Side-chain changes in a minibinder against a Spirochaetota CoA-binding protein

The target is a CoA-binding protein from a Spirochaetota bacterium: MENLIRDYLIGKTFAVVGASRNPSKFGYQVFRNLLMRGKTVYPINPNIDEIDGIKVYKSIIEIPEVPFGAHFIVPPTVTEKVLEDVIKKGINYVWMQPGSESKRAIELCKNNGINVIYNRCILQIPV

The starting binder is: SELEAERADILYEARDLTFFNERVYAKVKAGTADEHHVDLVLLHFAGAIKELEAHLEKTGGVDEDLIALLARLKQAQREIEAAVREYRRAQ

The two are predicted to dock like this:
């Protein structure tokens, strides 16, 4: 797991599924954390148009490139659904925040050759 | 439905918060806490409890699993608040 986390954090471009404008939500904190690490961030949320002046996309498919990784801060059933888009898009790294994972979502990643991180919180890893 | 989605959001947010708080609490008790992480966990407890209370009010206060969750979040909030007070007093 630690080697996967290191490899993930070397990546430069990330989709953030469940990004939020609300600072009391982990979706906001993860979005800001990746920006603080110097990453290009594509926030994904079908219900909002921007966060802190950054364009929000309604789906991973709409991103104008293939991000290195996708970070998930959503209910597990939403994780499972959006992983279909991750597979179609060709994203090879996924991080599921605590509460966003399911056994099915993890197995879907592994069965499709996607490197998956779970049971770890990015906010607790030094920037 | 919108209420089902809201319920699901409350549940996943609570799991992320519980995971985060366990680690912050341990560091507070050990005297090695990061003040930024302390501020975040307190902010997230306040937000999560507010949203859960609002959801229970909208839905008639009958969801026993969410009532139990609210009690657990409030207890965990009291515990981290007490630990943070002691930690900060010792600084």
């Amino acid at each position: 797991m630690e080697n996967l986390i290191r490899d993930y954090l070397i990546g430069k471009t990330f989709a953030v599924v469940g990004a939020s404008r609300n600072p009391s939500k982990f979706g906001y904190q993860v979005f800001r954390n990746l920006l603080m690490r110097g990453k290009t961030v594509y926030p994904i949320n079908p219900n909002i148009d921007e966060i802190d002046g950054i364009k929000v996309y309604k789906s991973i498919i709409e991103i104008p490139e293939v991000p290195f990784g996708a970070h998930f801060i959503v209910p597990p059933t939403v994780t499972e659904k959006v992983l279909e888009d991750v597979i179609k898009k060709g994203i090879n790294y996924v991080w599921m925040q605590p509460g966003s994972e399911s056994k099915r979502a993890i197995e879907l990643c592994k069965n499709n050759g996607i490197n998956v991180i779970y049971n770890r919180c990015i906010l607790q890893i030094p920037v | 439905s919108e209420l089902e989605a809201e319920r699901a959001d409350i549940l996943y947010e609570a799991r992320d918060l519980t995971f985060f708080n366990e680690r912050v609490y341990a560091k507070v008790k050990a005297g090695t806490a990061d003040e930024h992480h302390v501020d975040l966990v307190l902010l997230h407890f306040a937000g999560a409890i507010k949203e859960l209370e609002a959801h229970l009010e909208k839905t008639g206060g009958v969801d026993e699993d969410l009532i139990a969750l609210l009690a657990r979040l409030k207890q965990a909030q009291r515990e981290i608040e007490a630990a943070v007070r002691e930690y900060r007093r010792a600084q």

All structures and binding effects described here are computed predictions, and none has been measured.

Does H44L, in the binder's second helix, compromise predicted recognition of the target? No, recognition improves. Histidine hydrogen-bonds to the backbone of target S24 and touches K25, F26 and Q29, whereas leucine keeps only K25 and F26. Elsewhere, binder Y12 reaches target G99, and binder F20 gains target C121 and L123 while losing a backbone hydrogen bond to Q124. A polar ring may be costly to bury beside target F26, even with a hydrogen bond in return. H44L is carried into the working design.

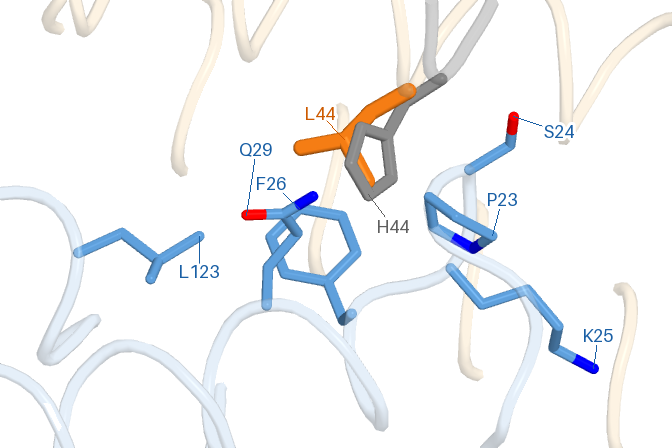
H44L near target S24, K25, F26 and Q29, with the old side chain in gray, the new one in orange and target residues in blue. These views use one predicted model apiece and draw its polar contacts as dashes; the description keeps to bonds found in a majority of the models.

Is the L17A candidate predicted to bind more tightly than the working design? No, binding is essentially unchanged. Alanine at this first-helix position still touches target F26, so leucine's extra bulk seems dispensable. Small gains elsewhere accompany the loss of a backbone hydrogen bond to target P98 and a salt bridge to target K25. Leucine stays.

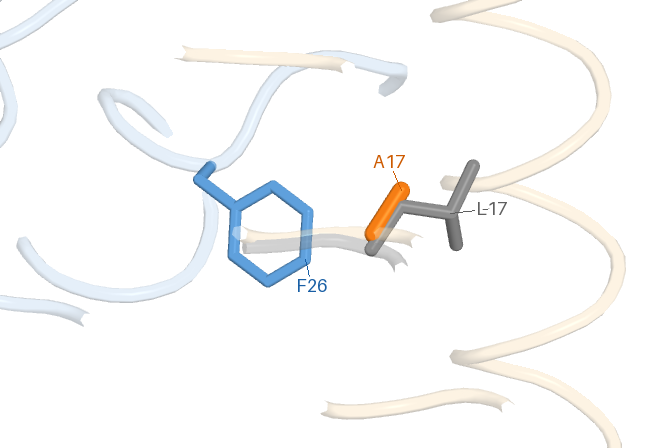
L17A beside target F26.

Would D9S, in the first helix, be a step backward in predicted binding? No, more like standing still. Aspartate only grazes target P75, while serine hydrogen-bonds to target K25. A bond at the edge of an interface competes with water, which may be why it earns nothing here. The change is not kept.

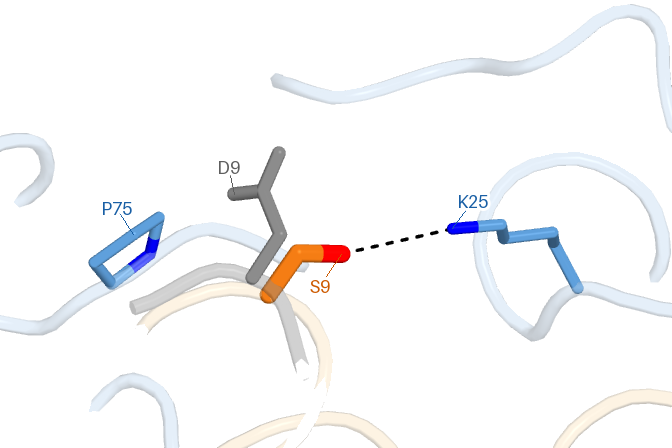
D9S with target K25 and P75.

Does R15N harm recognition in the prediction? Yes, recognition is compromised. Arginine, on the first helix, lies against target G99 and forms a salt bridge with E101, while asparagine retains only the G99 contact. The lost bridge is one possible cause, but asparagine is also shorter and less suited to a helix, and this candidate cannot separate those effects. Arginine stays.

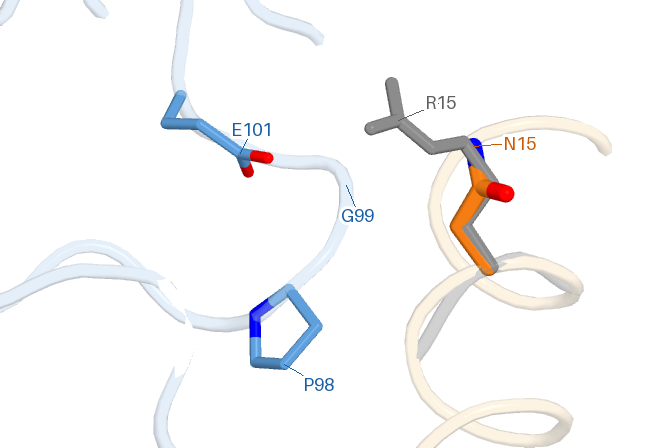
R15N near target P98, G99 and E101.

Is tighter binding expected from F20A? No, predicted binding is far weaker. The phenylalanine extends from the first helix to target F26, C121, L123 and Q124. With alanine, the binder cannot be placed on the target with confidence, so its new contacts are unknown. The large ring probably anchors the binder in a hydrophobic patch that a methyl group cannot fill, and it is retained.

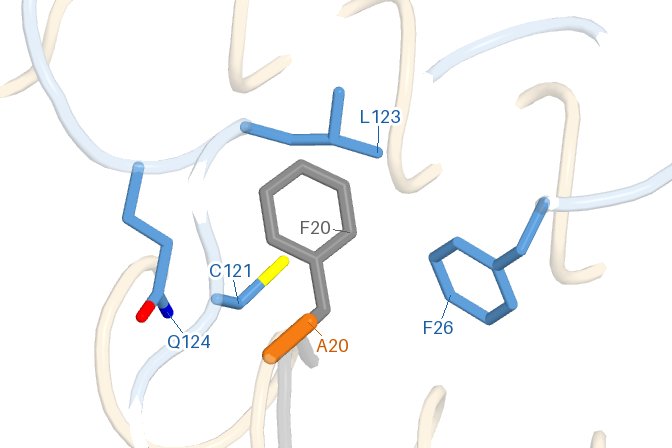
F20A with target F26, C121, L123 and Q124.

Would L43E, in the second helix, set the binder back? Yes, predicted binding worsens. Leucine rests against target S24, and glutamate keeps that contact and adds a hydrogen bond to it. The bond may not repay the cost of drawing a charged group partly out of water. Leucine remains.

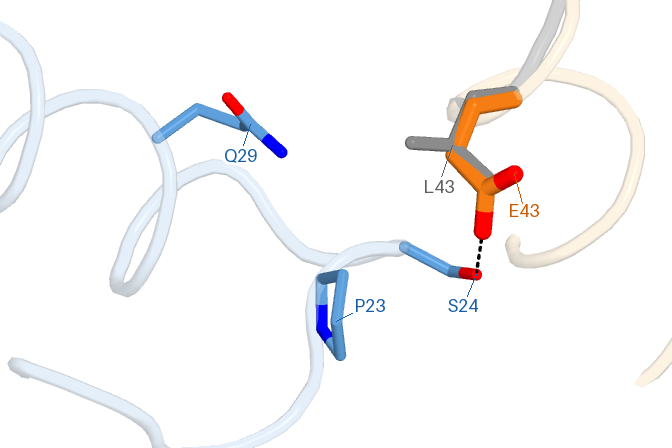
L43E near target P23, S24 and Q29.

Does D16E, in the first helix, compromise modelled recognition? No, it improves recognition. Both acids touch target F26 and P98 and hydrogen-bond to Q97. Glutamate also lies against Q97, although the backbone hydrogen bond to P98 disappears. Binder F19 loses target R120, and binder F20 loses target C121 and L123. The extra methylene may let the acid reach Q97 more comfortably, and glutamate generally suits helices better than aspartate. D16E joins H44L in the working design.

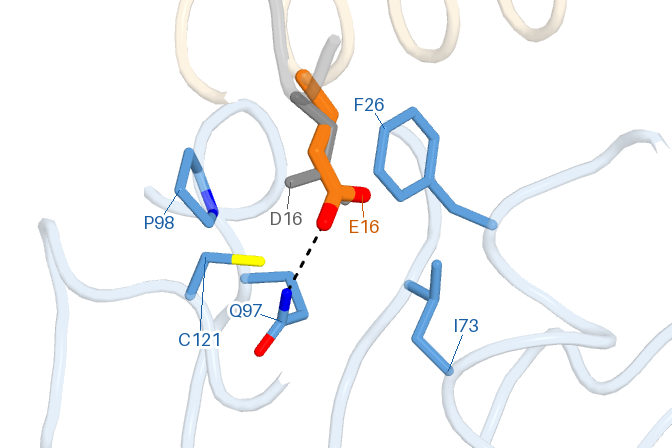
D16E among target F26, Q97 and P98.

Does the A8W candidate bind more tightly than this working design in the prediction? No, binding is about the same. Alanine, early in the first helix, touches target P75, and tryptophan finds no further partner. There seems to be room for bulk but no pocket to reward it, and alanine stays.

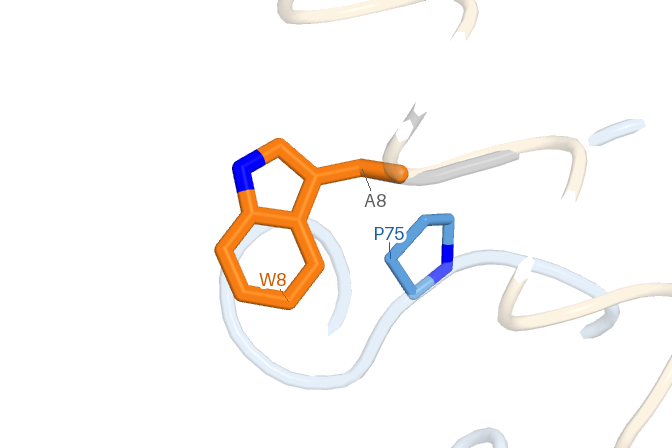
A8W beside target P75.

Would E13W be a step backward? Yes, predicted binding worsens greatly. Glutamate, on the first helix, touches target K25 and F26 and hydrogen-bonds to the F26 backbone. Tryptophan spreads over S24, K25 and F26 but loses that bond, and the salt bridge from binder E51 to target K25 also goes. A bulky ring probably crowds this loop and leaves its backbone without a polar partner. The change is dropped.

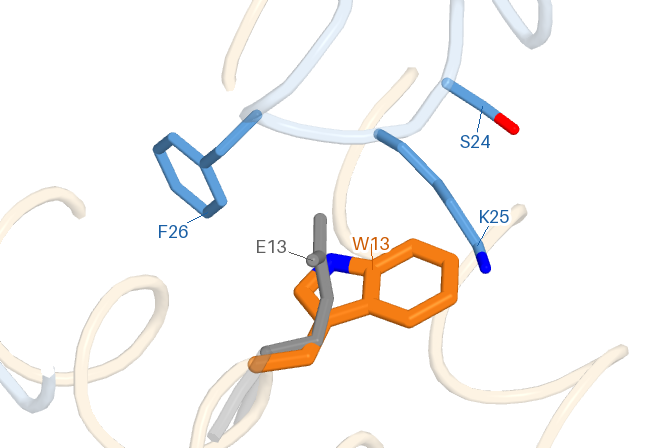
E13W against target S24, K25 and F26.

Is recognition predicted to suffer with R15E? No, it is essentially unaffected. Glutamate keeps the contact with target G99 but replaces the salt bridge to target E101 with a pairing of like charges. That this is tolerated argues against the bridge alone explaining R15N. Length or helix preference fits both results better, although the working design has gained D16E in between. Arginine is kept.

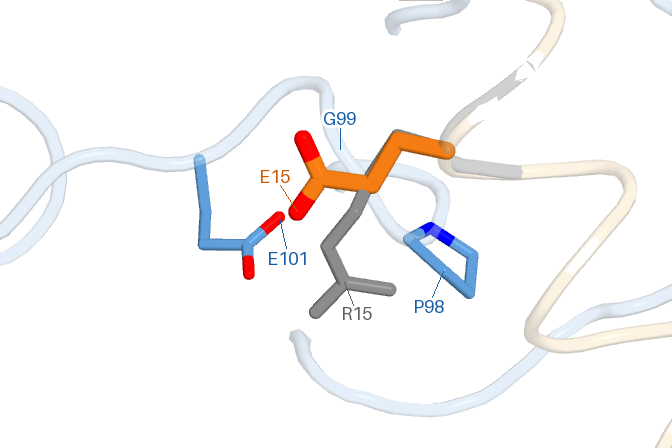
R15E near target G99 and E101.

Is the E13Q candidate expected to bind more tightly than the working design? No, binding hardly changes. Glutamine gives up the close fit against target F26 but preserves the K25 contact and the hydrogen bond to the F26 backbone. Taken with E13W, this suggests that a slim hydrogen-bonding side chain matters more than a negative charge. Glutamate stays.

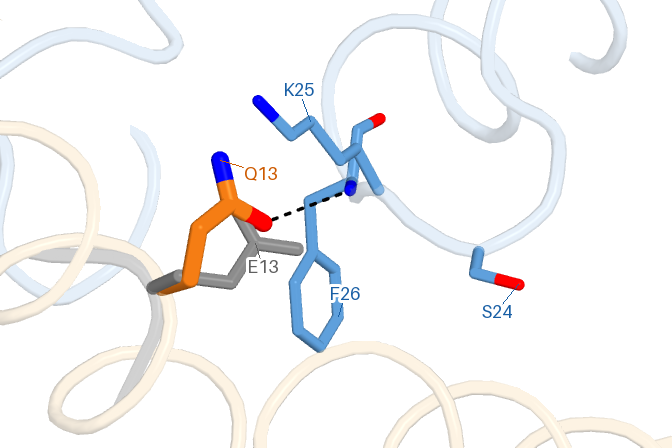
E13Q beside target K25 and F26.

Would D9M move predicted binding backward? No, it stays level. Methionine settles against target P75, which aspartate only brushes, while binder E13 loses its close fit against target F26. Neither a polar nor a hydrophobic replacement has helped, so position 9 looks peripheral. Aspartate remains.

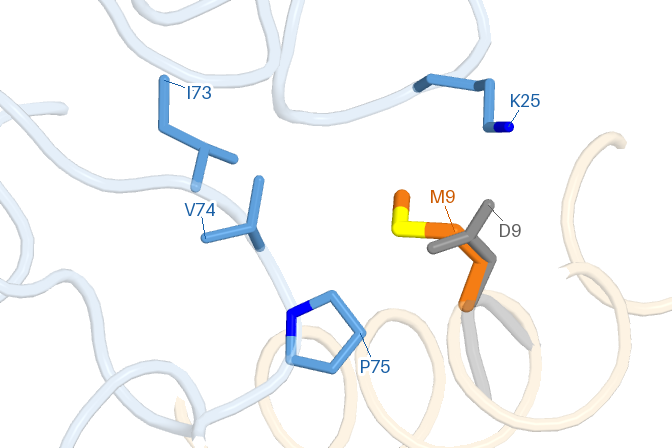
D9M near target K25 and P75.

Does Y12M, in the first helix, compromise computed recognition? No, recognition holds steady. Tyrosine covers target I73, V74, P75, G99 and S100, and methionine covers all but S100. Binder F19 regains target R120, while binder H37 loses target Q124. Hydrophobic coverage appears sufficient here without an aromatic ring, but with no gain the tyrosine stays.

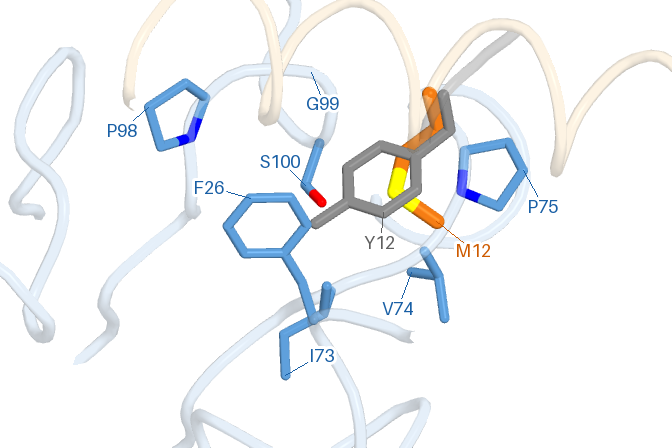
Y12M with target I73, V74, P75, G99 and S100.

Is L44F predicted to tighten binding? No, binding is essentially unchanged. Phenylalanine adds target S24, Q29 and L123 to leucine's contacts with K25 and F26, and binder F20 recovers target C121 and L123. The contacts do not explain why this broader interface brings no benefit. Leucine is retained.

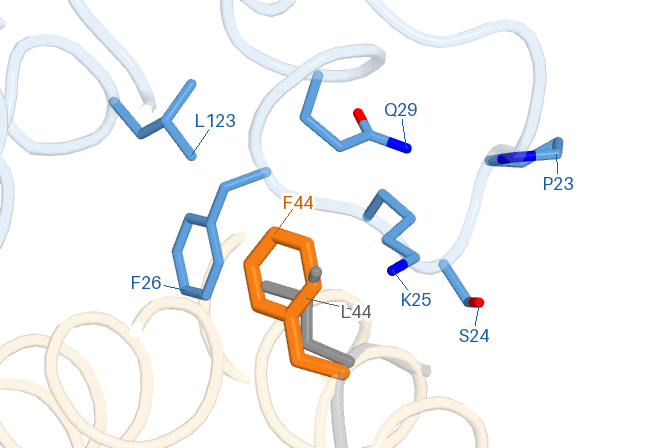
L44F among target S24, K25, F26, Q29 and L123.

Would V24A, in the binder's first helix, be a predicted setback? No, it is neither a setback nor an advance. Valine and alanine both only skim target Q124, so the position seems to contribute little. Binder F20 gains target C121 and a backbone hydrogen bond to Q124, while binder E51 loses its bridge to target K25. Valine stays.

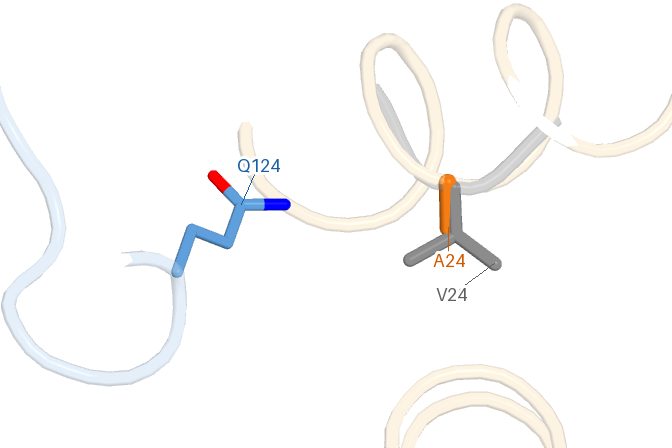
V24A near target Q124.

Does L44A impair recognition in the model? No, recognition is much the same. Alanine keeps target F26 but loses K25, with small contact shifts at binder E13, F20 and L43. Since alanine, leucine and phenylalanine fare alike, the earlier gain probably came from removing histidine more than from leucine's particular shape. The working design keeps leucine.

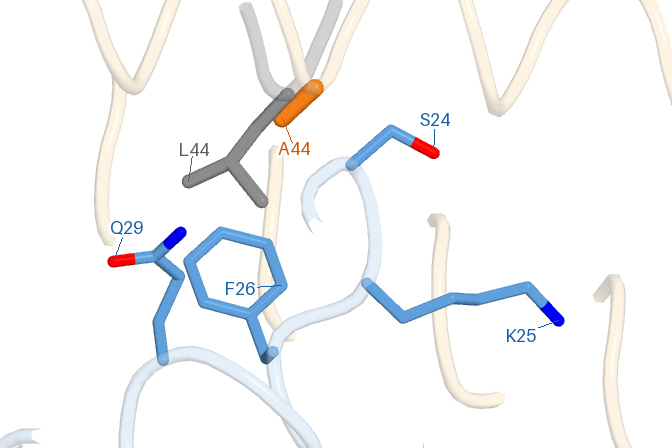
L44A beside target K25 and F26.

Should the R23K candidate bind more tightly, according to the prediction? No, binding stays about level. Both long, positive side chains reach from the first helix to target Q124, so arginine's guanidinium group seems unnecessary for this contact. The change is not adopted.

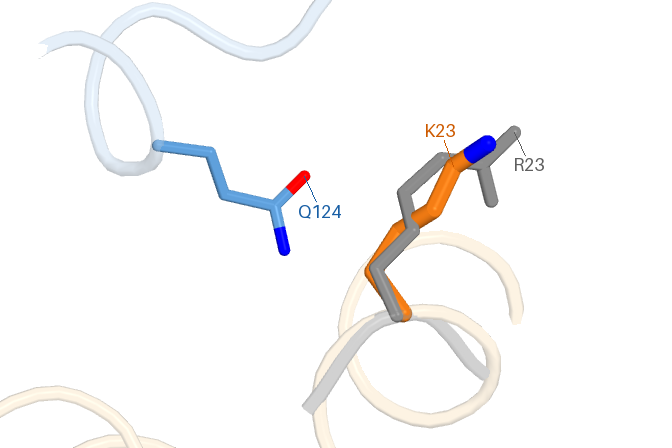
R23K beside target Q124.

Would L17M be a step backward for modelled binding? No, it amounts to standing still. Methionine touches target F26 just as leucine and alanine do, suggesting that this spot accepts nonpolar side chains of varied size. Leucine remains.

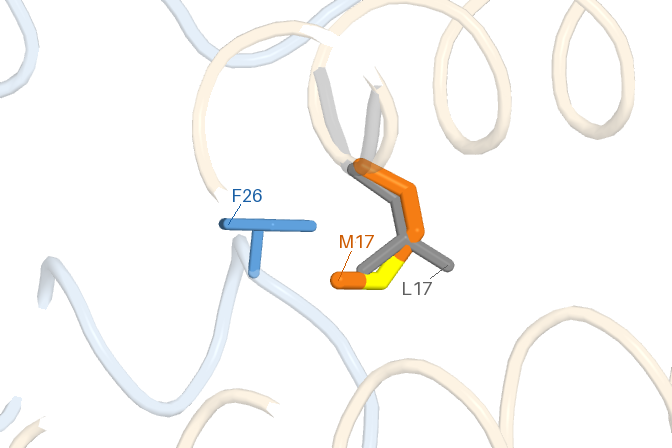
L17M beside target F26.

Does A8M compromise predicted recognition? No, recognition is unaffected. Methionine, like alanine and tryptophan, meets only target P75, and its added length probably finds little to bury. Alanine stays.

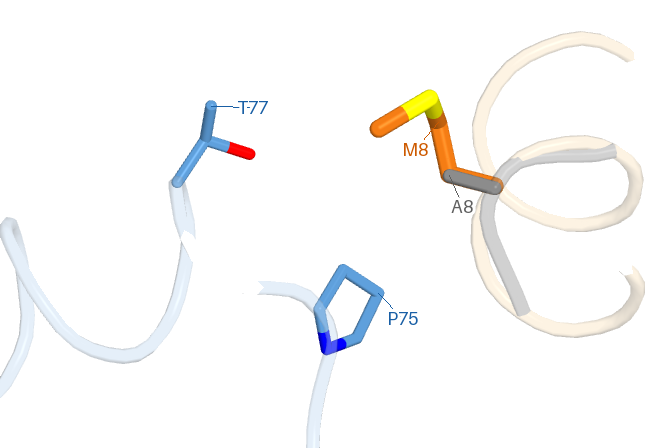
A8M near target P75 and T77.

The best design overall carries H44L and D16E. It is predicted to bind far better than the starting binder, with a confidently modelled interface, and its sequence is: SELEAERADILYEARELTFFNERVYAKVKAGTADEHHVDLVLLLFAGAIKELEAHLEKTGGVDEDLIALLARLKQAQREIEAAVREYRRAQ

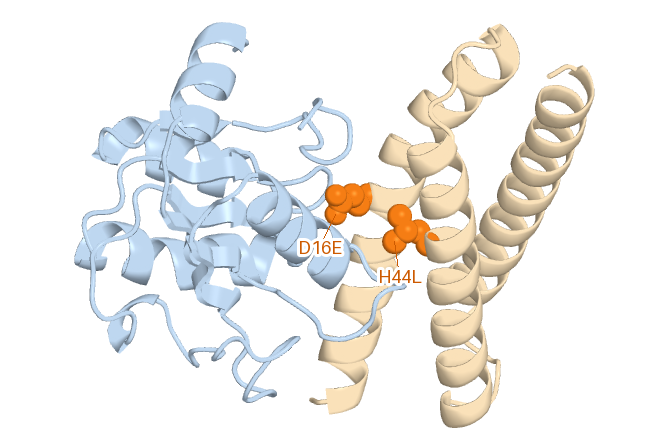
The final complex, with the target in pale blue, the binder in pale orange and the side chains changed from the start as orange spheres.

What does this target want from a binder? The predictions favor a first helix that lies along the target's loops and around F26. Binder position 20 appears to need a large hydrophobic side chain such as phenylalanine, position 13 a glutamate or glutamine that bonds to the target F26 backbone, and position 16 a glutamate reaching target Q97. Position 12 can cover target I73 to P75 with tyrosine or methionine, and position 15 does well with long, helix-friendly residues of either charge. On the second helix, the predictions favor leucine at 43 and a nonpolar residue, small or large, at 44.

Binder positions 8, 9, 17, 23 and 24 tolerate the changes tried without predicted gain. Binder F19, H37 and L40 also meet the target but remain untested. The predictions argue against alanine at 20, tryptophan at 13, asparagine at 15, glutamate at 43, and a return to aspartate at 16 or histidine at 44. An added contact or hydrogen bond does not by itself make predicted binding stronger.